Swaps in a nanobody designed against YjcQ

The target was the YjcQ protein from Lysinibacillus, possibly a single domain of it: MNKETIEKRKDLRMHLLIHLYEHYFKNKDKARYLRMKTEDIIADSETELAYKYLVDKGFVKNQSTSSITTLIITVDGIDFLESHILN

The starting nanobody, numbered sequentially along its chain: EVQLVESGGGLVQPGGSLRLSCAASGRTDSILPNGWFRQAPGKGRELVASILAISGTTYYPDSVEGRFTISRDNAKRMVYLQMNSLRAEDTAVYYCAALAEEDEGVYSWYWGQGTQVTVSS

Folding the sequences together gives this model.
């Protein structure tokens, strides 16, 4: 595995986390959860791995059925982004 | 209802350039094209560019980094993919995609019909 692949995997994780951050602060109450079709997540293995990493790290909570996956950024994910990306 | 219409595909020689365009129509301003995917024969779908609606943050995988650029024009509800330095391995059907809310608050990827890009001598 070369350095460029490692950097792109990190970039994807950050991209997905920022998306959930934006969704969280754009919406209210239960709409802060991003609910999307599970097949859209698992169709791309790098995307699936990136979400799994974020969940395992504690930055994202998920709940999946065979059809719907629900995602939300956690306080730890918010704190991480605000300290590292937003300055 | 969200509708996505791609244009700009075609046949190009290696090293050439193409610019794909995607127009979105439908309800709410939160429905914008926000990504491009491609699928070559016998392969799975691959994300090639993504742009976030609020921050404008972009992502590209290694395979296209430095050669492809996603951009958007929010006033026209358009997303573009500028493809430079094209290679034979870029040959695929390219799909414009938007992650948009359906009824009941469930988000789905909405896809265009795809536009063929062929890179050949």
């Amino acid at each position: 595995m070369n350095k460029e692949t490692i950097e792109k995997r990190k970039d994807l994780r950050m991209h997905l986390l920022i998306h959930l951050y934006e969704h969280y602060f754009k919406n209210k109450d239960k709409a802060r959860y991003l609910r999307m079709k599970t097949e859209d997540i698992i169709a791309d293995s790098e995307t699936e791995l990136a979400y799994k990493y974020l969940v395992d790290k504690g930055f994202v909570k998920n709940q999946s059925t065979s059809s719907i996956t629900t995602l939300i950024i956690t306080v730890d994910g918010i704190d991480f982004l605000e300290s590292h990306i937003l300055n | 209802e969200v509708q996505l219409v791609e244009s700009g595909g075609g046949l190009v020689q290696p090293g050439g350039s193409l610019r794909l365009s995607c127009a979105a129509s439908g309800r709410t301003d939160s429905i914008l094209p926000n990504g491009w995917f491609r699928q070559a024969p016998g392969k799975g779908r691959e994300l090639v560019a993504s742009i976030l609606a609020i921050s404008g943050t972009t992502y590209y995988p290694d395979s296209v980094e430095g050669r492809f650029t996603i951009s958007r024009d929010n006033a026209k509800r358009m997303v573009y993919l500028q493809m430079n330095s094209l290679r034979a391995e870029d040959t695929a059907v390219y799909y414009c995609a938007a992650l948009a809310e359906e009824d009941e608050g469930v988000y789905s990827w909405y896809w265009g019909q795809g536009t063929q890009v062929t890179v050949s001598s």

All structures and effects here came from comparing computer predictions, and none was measured.

The first mutant swapped L to G at position 52, in the binder's CDR2, where leucine had packed against target H15, I18, H19 and E22. The sequence containing this swap was predicted to bind far more loosely than the parent sequence, the best design so far, and was dropped. No reliable pose emerged. Glycine has no side chain, so it probably left a hollow against the target helix and loosened the loop.

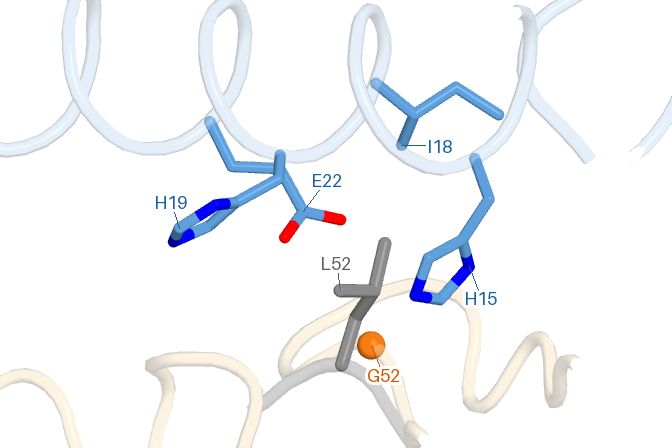
L to G at binder position 52, with the old side chain in gray, the new residue in orange and target H15, I18, H19 and E22 in blue. Each close-up shows one of several predicted models, with close polar atoms joined by dashes; some don't hold up in repeat predictions, and the text doesn't count them.

Next came Y to L at position 59 in CDR2 and V to A at position 106 in CDR3. The tyrosine had rested on target D11, L12 and H15, the valine on target R35, M36 and I68. Against the parent sequence, the pair was computed to be far worse and was discarded. The model could not place it with confidence. Both swaps shrank a packing side chain, and either could have been responsible.

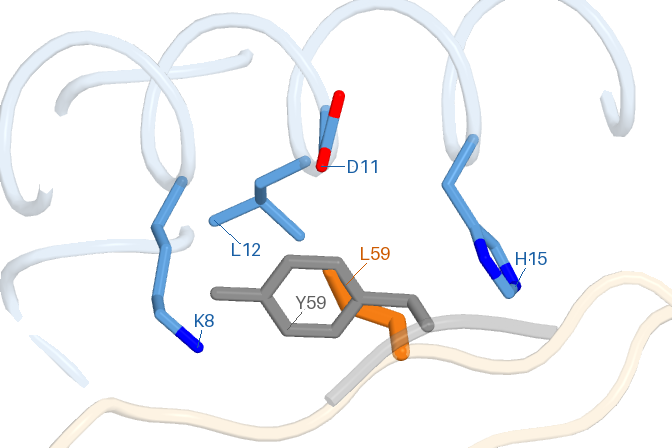
Y to L at binder position 59, with target K8, D11, L12 and H15.

Y to Q at position 59 then changed only the tyrosine lying over target D11, L12 and H15. This was a large predicted regression, and the parent sequence stayed. Again there was no dependable pose. Neither glutamine nor leucine offers a broad, flat ring, which suggested that this stretch of helix favored an aromatic partner.

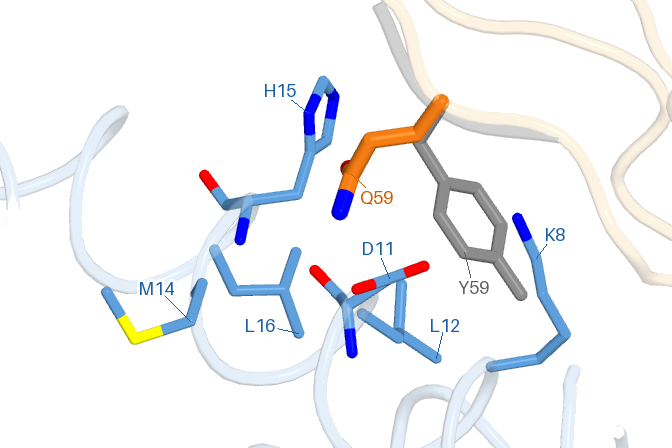
Y to Q at binder position 59, laid onto the earlier design's pose, with target K8, D11, L12, M14, H15 and L16.

T to R at position 57 replaced a CDR2 threonine that only grazed target H15. Placed in the parent sequence, it shifted predicted binding favorably and was carried forward. The arginine formed a salt bridge with target D11 and packed along H15 and I18. Binder I31 and P33 also picked up target K26 and H19, respectively. Arginine's length probably let it cover the helix while delivering a positive charge to the aspartate.

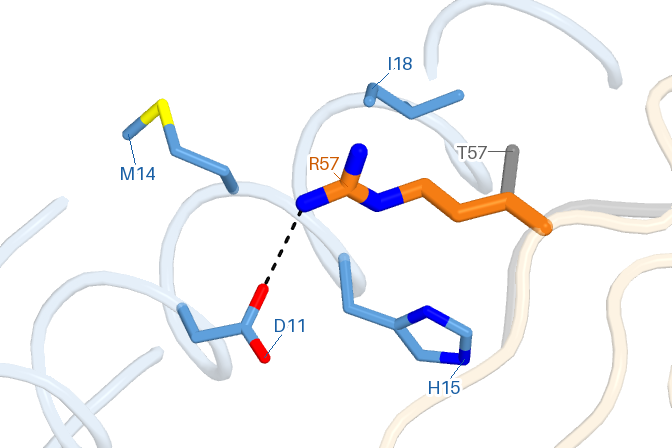
T to R at binder position 57, with target D11, M14, H15 and I18.

The next mutant combined L to E at position 32 in CDR1 with I to L at position 54 in CDR2. The leucine had no steady target contact, and the isoleucine packed on target E22. Taken together, the swaps were expected to tighten binding, and this became the parent sequence. Binder E32 hydrogen-bonded to target H19 and H23 and formed a salt bridge with K26, which binder I31 no longer touched. Binder L54 stayed on target E22 and added a backbone hydrogen bond. A carboxylate suits a patch of histidines and lysine, but neither swap was tested alone.

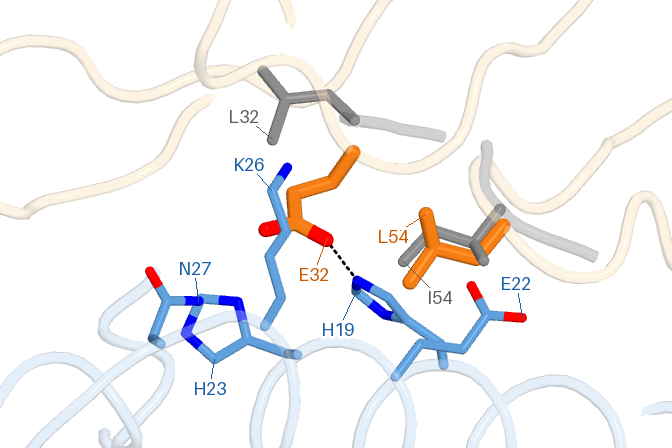
L to E at binder position 32 and I to L at 54, with target H19, E22, H23, K26 and N27.

S to R at position 50 in CDR2 came with S to L at position 108 in CDR3. The first serine had hydrogen-bonded to target H15, and the second lay against target K37. The pair seemed to hurt predicted binding badly and was set aside. Binder R50 still touched target H15 but hydrogen-bonded to H19 instead, while binder L108 remained on target K37. Binder R57 lost its salt bridge to target D11 and its hydrogen bond to H15. The added arginine may have crowded the site, though the leucine could have contributed.

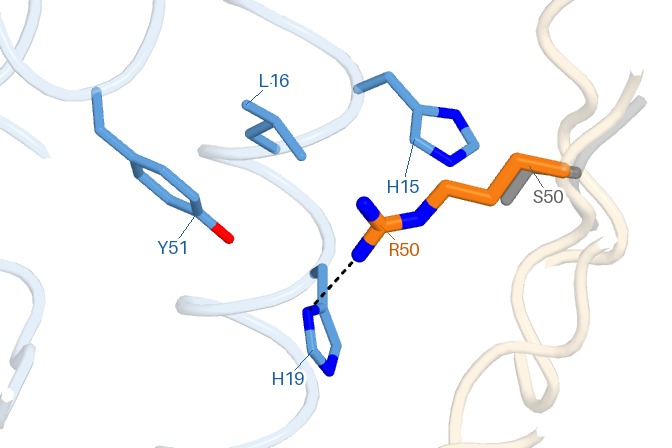
S to R at binder position 50, with target H15, L16, H19 and Y51.

E to S at position 32 and L to Y at position 54 altered the binder's contacts with target H19, H23 and K26, and with E22, respectively. This sequence was predicted to bind more loosely and was not kept. Binder S32 made only a backbone hydrogen bond to target H19. Binder Y54 held target E22 and reached K26 and N27, and binder E101 paired with target K30. These gains apparently did not offset the lost glutamate contacts, although the tyrosine may have had its own cost.

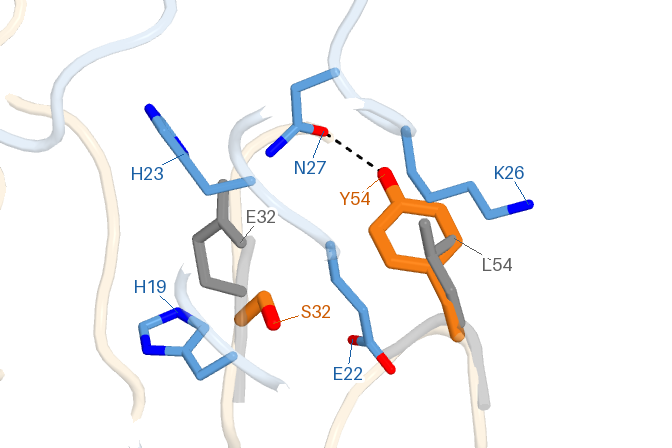
E to S at binder position 32 and L to Y at 54, with target H19, E22, H23, K26 and N27.

In CDR3, V to Y at position 106 was paired with Y to W at position 107. The valine had touched target M36 and I68. The tyrosine had packed on target H23, L34 and M36 and bonded backbone to backbone with R35 and K37. The computed result was about equivalent, so the parent sequence stood. Binder Y106 lay on target R35 and I68, and binder W107 kept target H23, L34 and the R35 bond. Contacts with target K37 were lost, including those from binder E102 and S108. The larger rings may have made up for that.

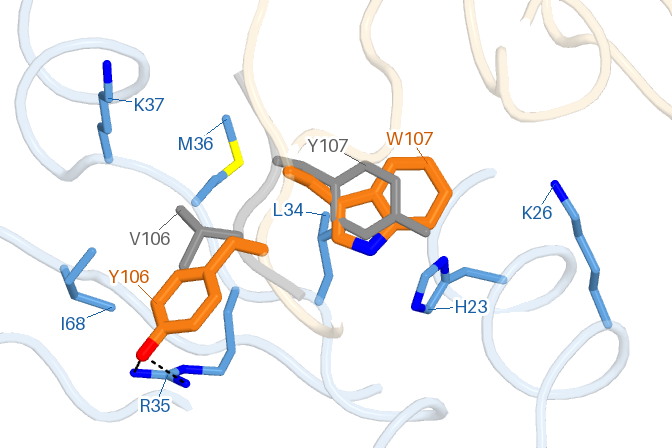
V to Y at binder position 106 and Y to W at 107, with target H23, L34, R35, M36, K37 and I68.

S to G at position 50 and S to L at position 55 replaced CDR2 serines that had hydrogen-bonded to target H15 and E22, respectively. The prediction was a steep regression, and neither swap was retained. No trustworthy pose was found. Losing the hydroxyls plausibly left polar target groups without partners, but the two effects could not be separated.

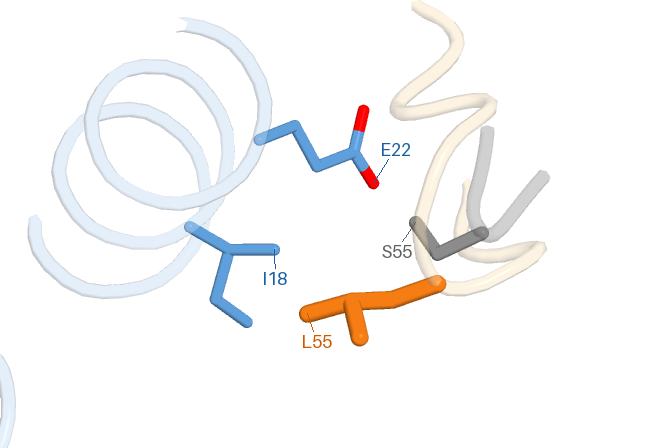
S to L at binder position 55, laid onto the earlier design's pose, with target I18 and E22.

E to D at position 101 shortened a CDR3 residue that had no lasting contact with the target. In the parent sequence, it moved predicted binding unfavorably and was left out. The aspartate made no steady contact either, and binder Y59 gained packing on target K8. The contacts did not explain the decline.

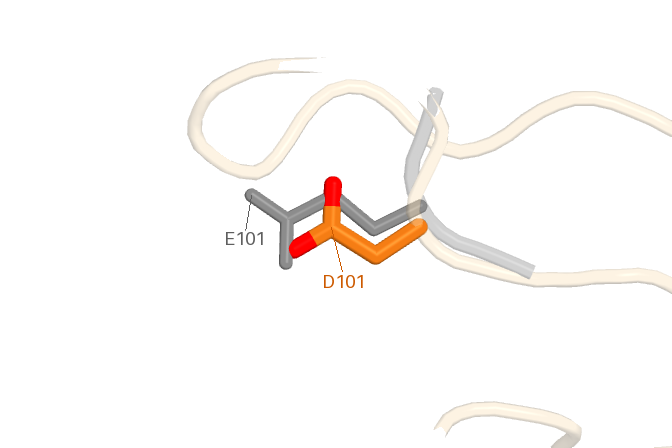
E to D at binder position 101, with no target residue close enough to be drawn.

L to F at position 52 was tried with S to M at position 108. The leucine had sat on target H15, I18, H19 and E22, the serine on target K37. This mutant was expected to bind far less tightly and was dropped. The pose shifted: binder F52 lost target E22, binder M108 moved to target R35 and M36, and binder E32 let go of target H19 and H23. Framework R45 of the binder now met target D40 and A43. Either larger side chain may have pushed the nanobody out of register.

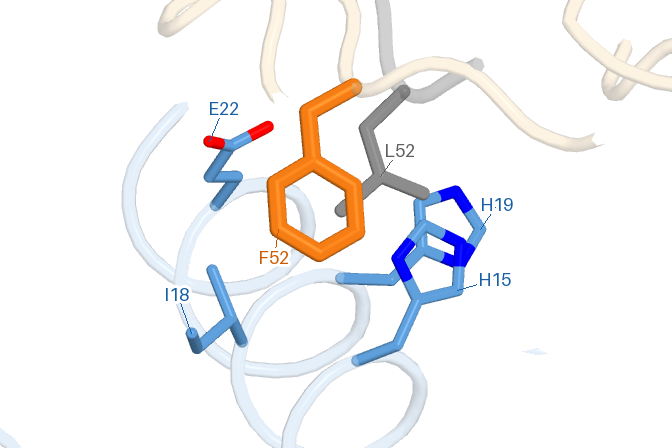
L to F at binder position 52, with target H15, I18, H19 and E22.

A to N at position 53 came with R to W at position 57, both in CDR2. The alanine had just brushed target E22, while the arginine bonded to target D11 and H15 and packed on M14, H15 and I18. The pair appeared to hurt modelled binding, and the parent sequence remained. Binder N53 still hardly reached target E22, and binder W57 packed only on target I18 and I85. Losing the charge pair with target D11 was the likelier cause, though it was not isolated.

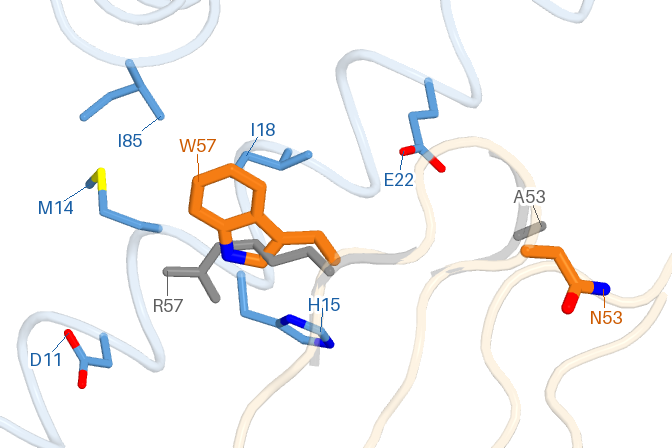
A to N at binder position 53 and R to W at 57, with target D11, M14, H15, I18, E22 and I85.

P to I at position 33 changed a CDR1 residue resting on target H19. This sequence was predicted to bind more tightly and became the parent sequence. The isoleucine stayed on target H19. Binder F37, Y59 and D62 gained packing on target D44, K8 and T5, respectively, while target E22 lost packing from binder L52 and a backbone hydrogen bond from binder S55. Removing proline's backbone constraint may have let the whole binder settle differently.

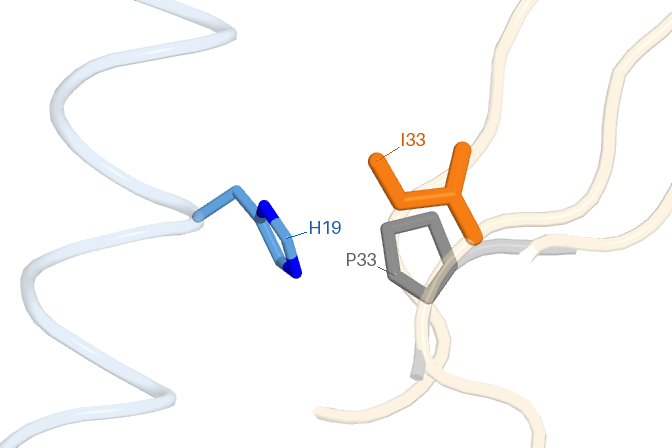
P to I at binder position 33, with target H19.

S to T at position 108 added a methyl group to the serine lying against target K37. The mutant was computed to be roughly equivalent and was not adopted. The threonine kept target K37 and hydrogen-bonded to D40, and binder Y107 packed on target M36. The new hydrogen bond perhaps did little more than replace one to water.

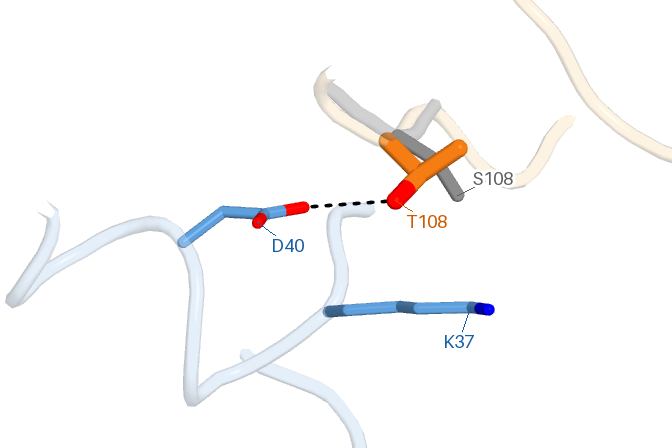
S to T at binder position 108, with target K37 and D40.

L to P at position 99 replaced a CDR3 leucine that packed on target M36. Predicted binding showed little change, and the parent sequence was kept. The proline also touched target M36, as did binder W109, while binder D62 lost target K8. Either nonpolar side chain seemed adequate beside the methionine.

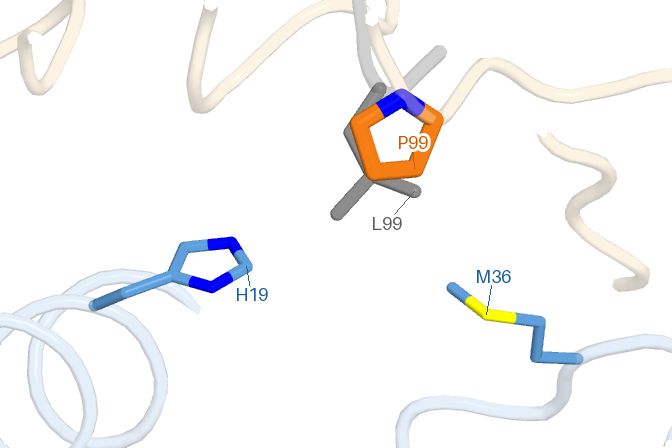
L to P at binder position 99, with target H19 and M36.

L to R at position 52 was combined with S to Y at position 55. The leucine had packed on target H15, I18 and H19, and the serine had hydrogen-bonded to target E22. Placed in the parent sequence, the swaps shifted predicted binding sharply for the worse and were discarded. Binder R52 kept the packing, hydrogen-bonded to target H15 and formed a salt bridge with E22, but binder Y55 scarcely reached that glutamate. Binder D62 lost target K8, and binder Y107 lost its backbone bond to target K37. Burying a charge or losing the serine's bond may have outweighed the new contacts.

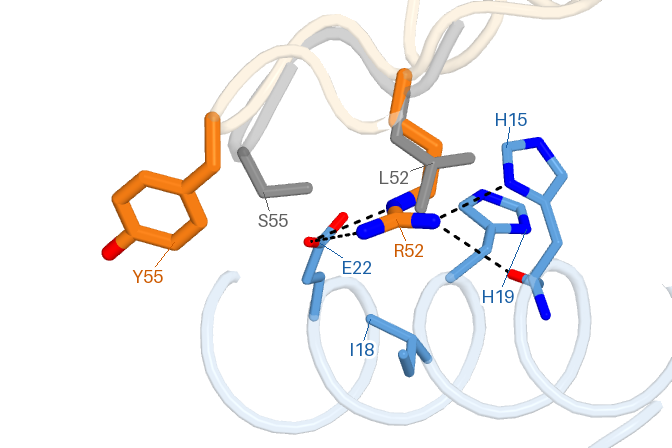
L to R at binder position 52 and S to Y at 55, with target H15, I18, H19 and E22.

The best design carried L to E at position 32, P to I at 33, I to L at 54 and T to R at 57. It was predicted to bind far better than the start, with a confidently modelled interface.

Its sequence was: EVQLVESGGGLVQPGGSLRLSCAASGRTDSIEINGWFRQAPGKGRELVASILALSGRTYYPDSVEGRFTISRDNAKRMVYLQMNSLRAEDTAVYYCAALAEEDEGVYSWYWGQGTQVTVSS

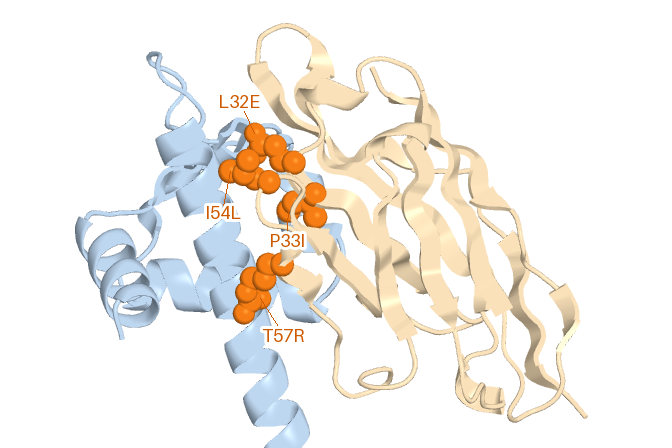
The final complex, with the target in pale blue, the binder in pale orange and the side chains that differ from the start as orange spheres.

Overall, the predictions favored close coverage of the target helix running from K8 to K26. On the binder, that meant leucine at 52 over target H15, I18 and H19, tyrosine at 59 over target D11, L12 and H15, arginine at 57 for target D11, and isoleucine at 33 on target H19. Evidence from paired swaps also favored glutamate at 32 for target H19, H23 and K26, and small hydroxyl side chains at 50 and 55 for target H15 and E22.

The binder's CDR3 held the target strand from L34 to K37, with an aromatic residue at 107 pairing backbones, and it tolerated the changes of proline at 99, threonine at 108 and larger rings at 106 and 107 together. The predictions argued against stripping the side chain at 52, losing the ring at 59 or shortening the glutamate at 101. Every paired mutant that added bulk at 50, 52 or 55 also fared far worse, even when it made new contacts.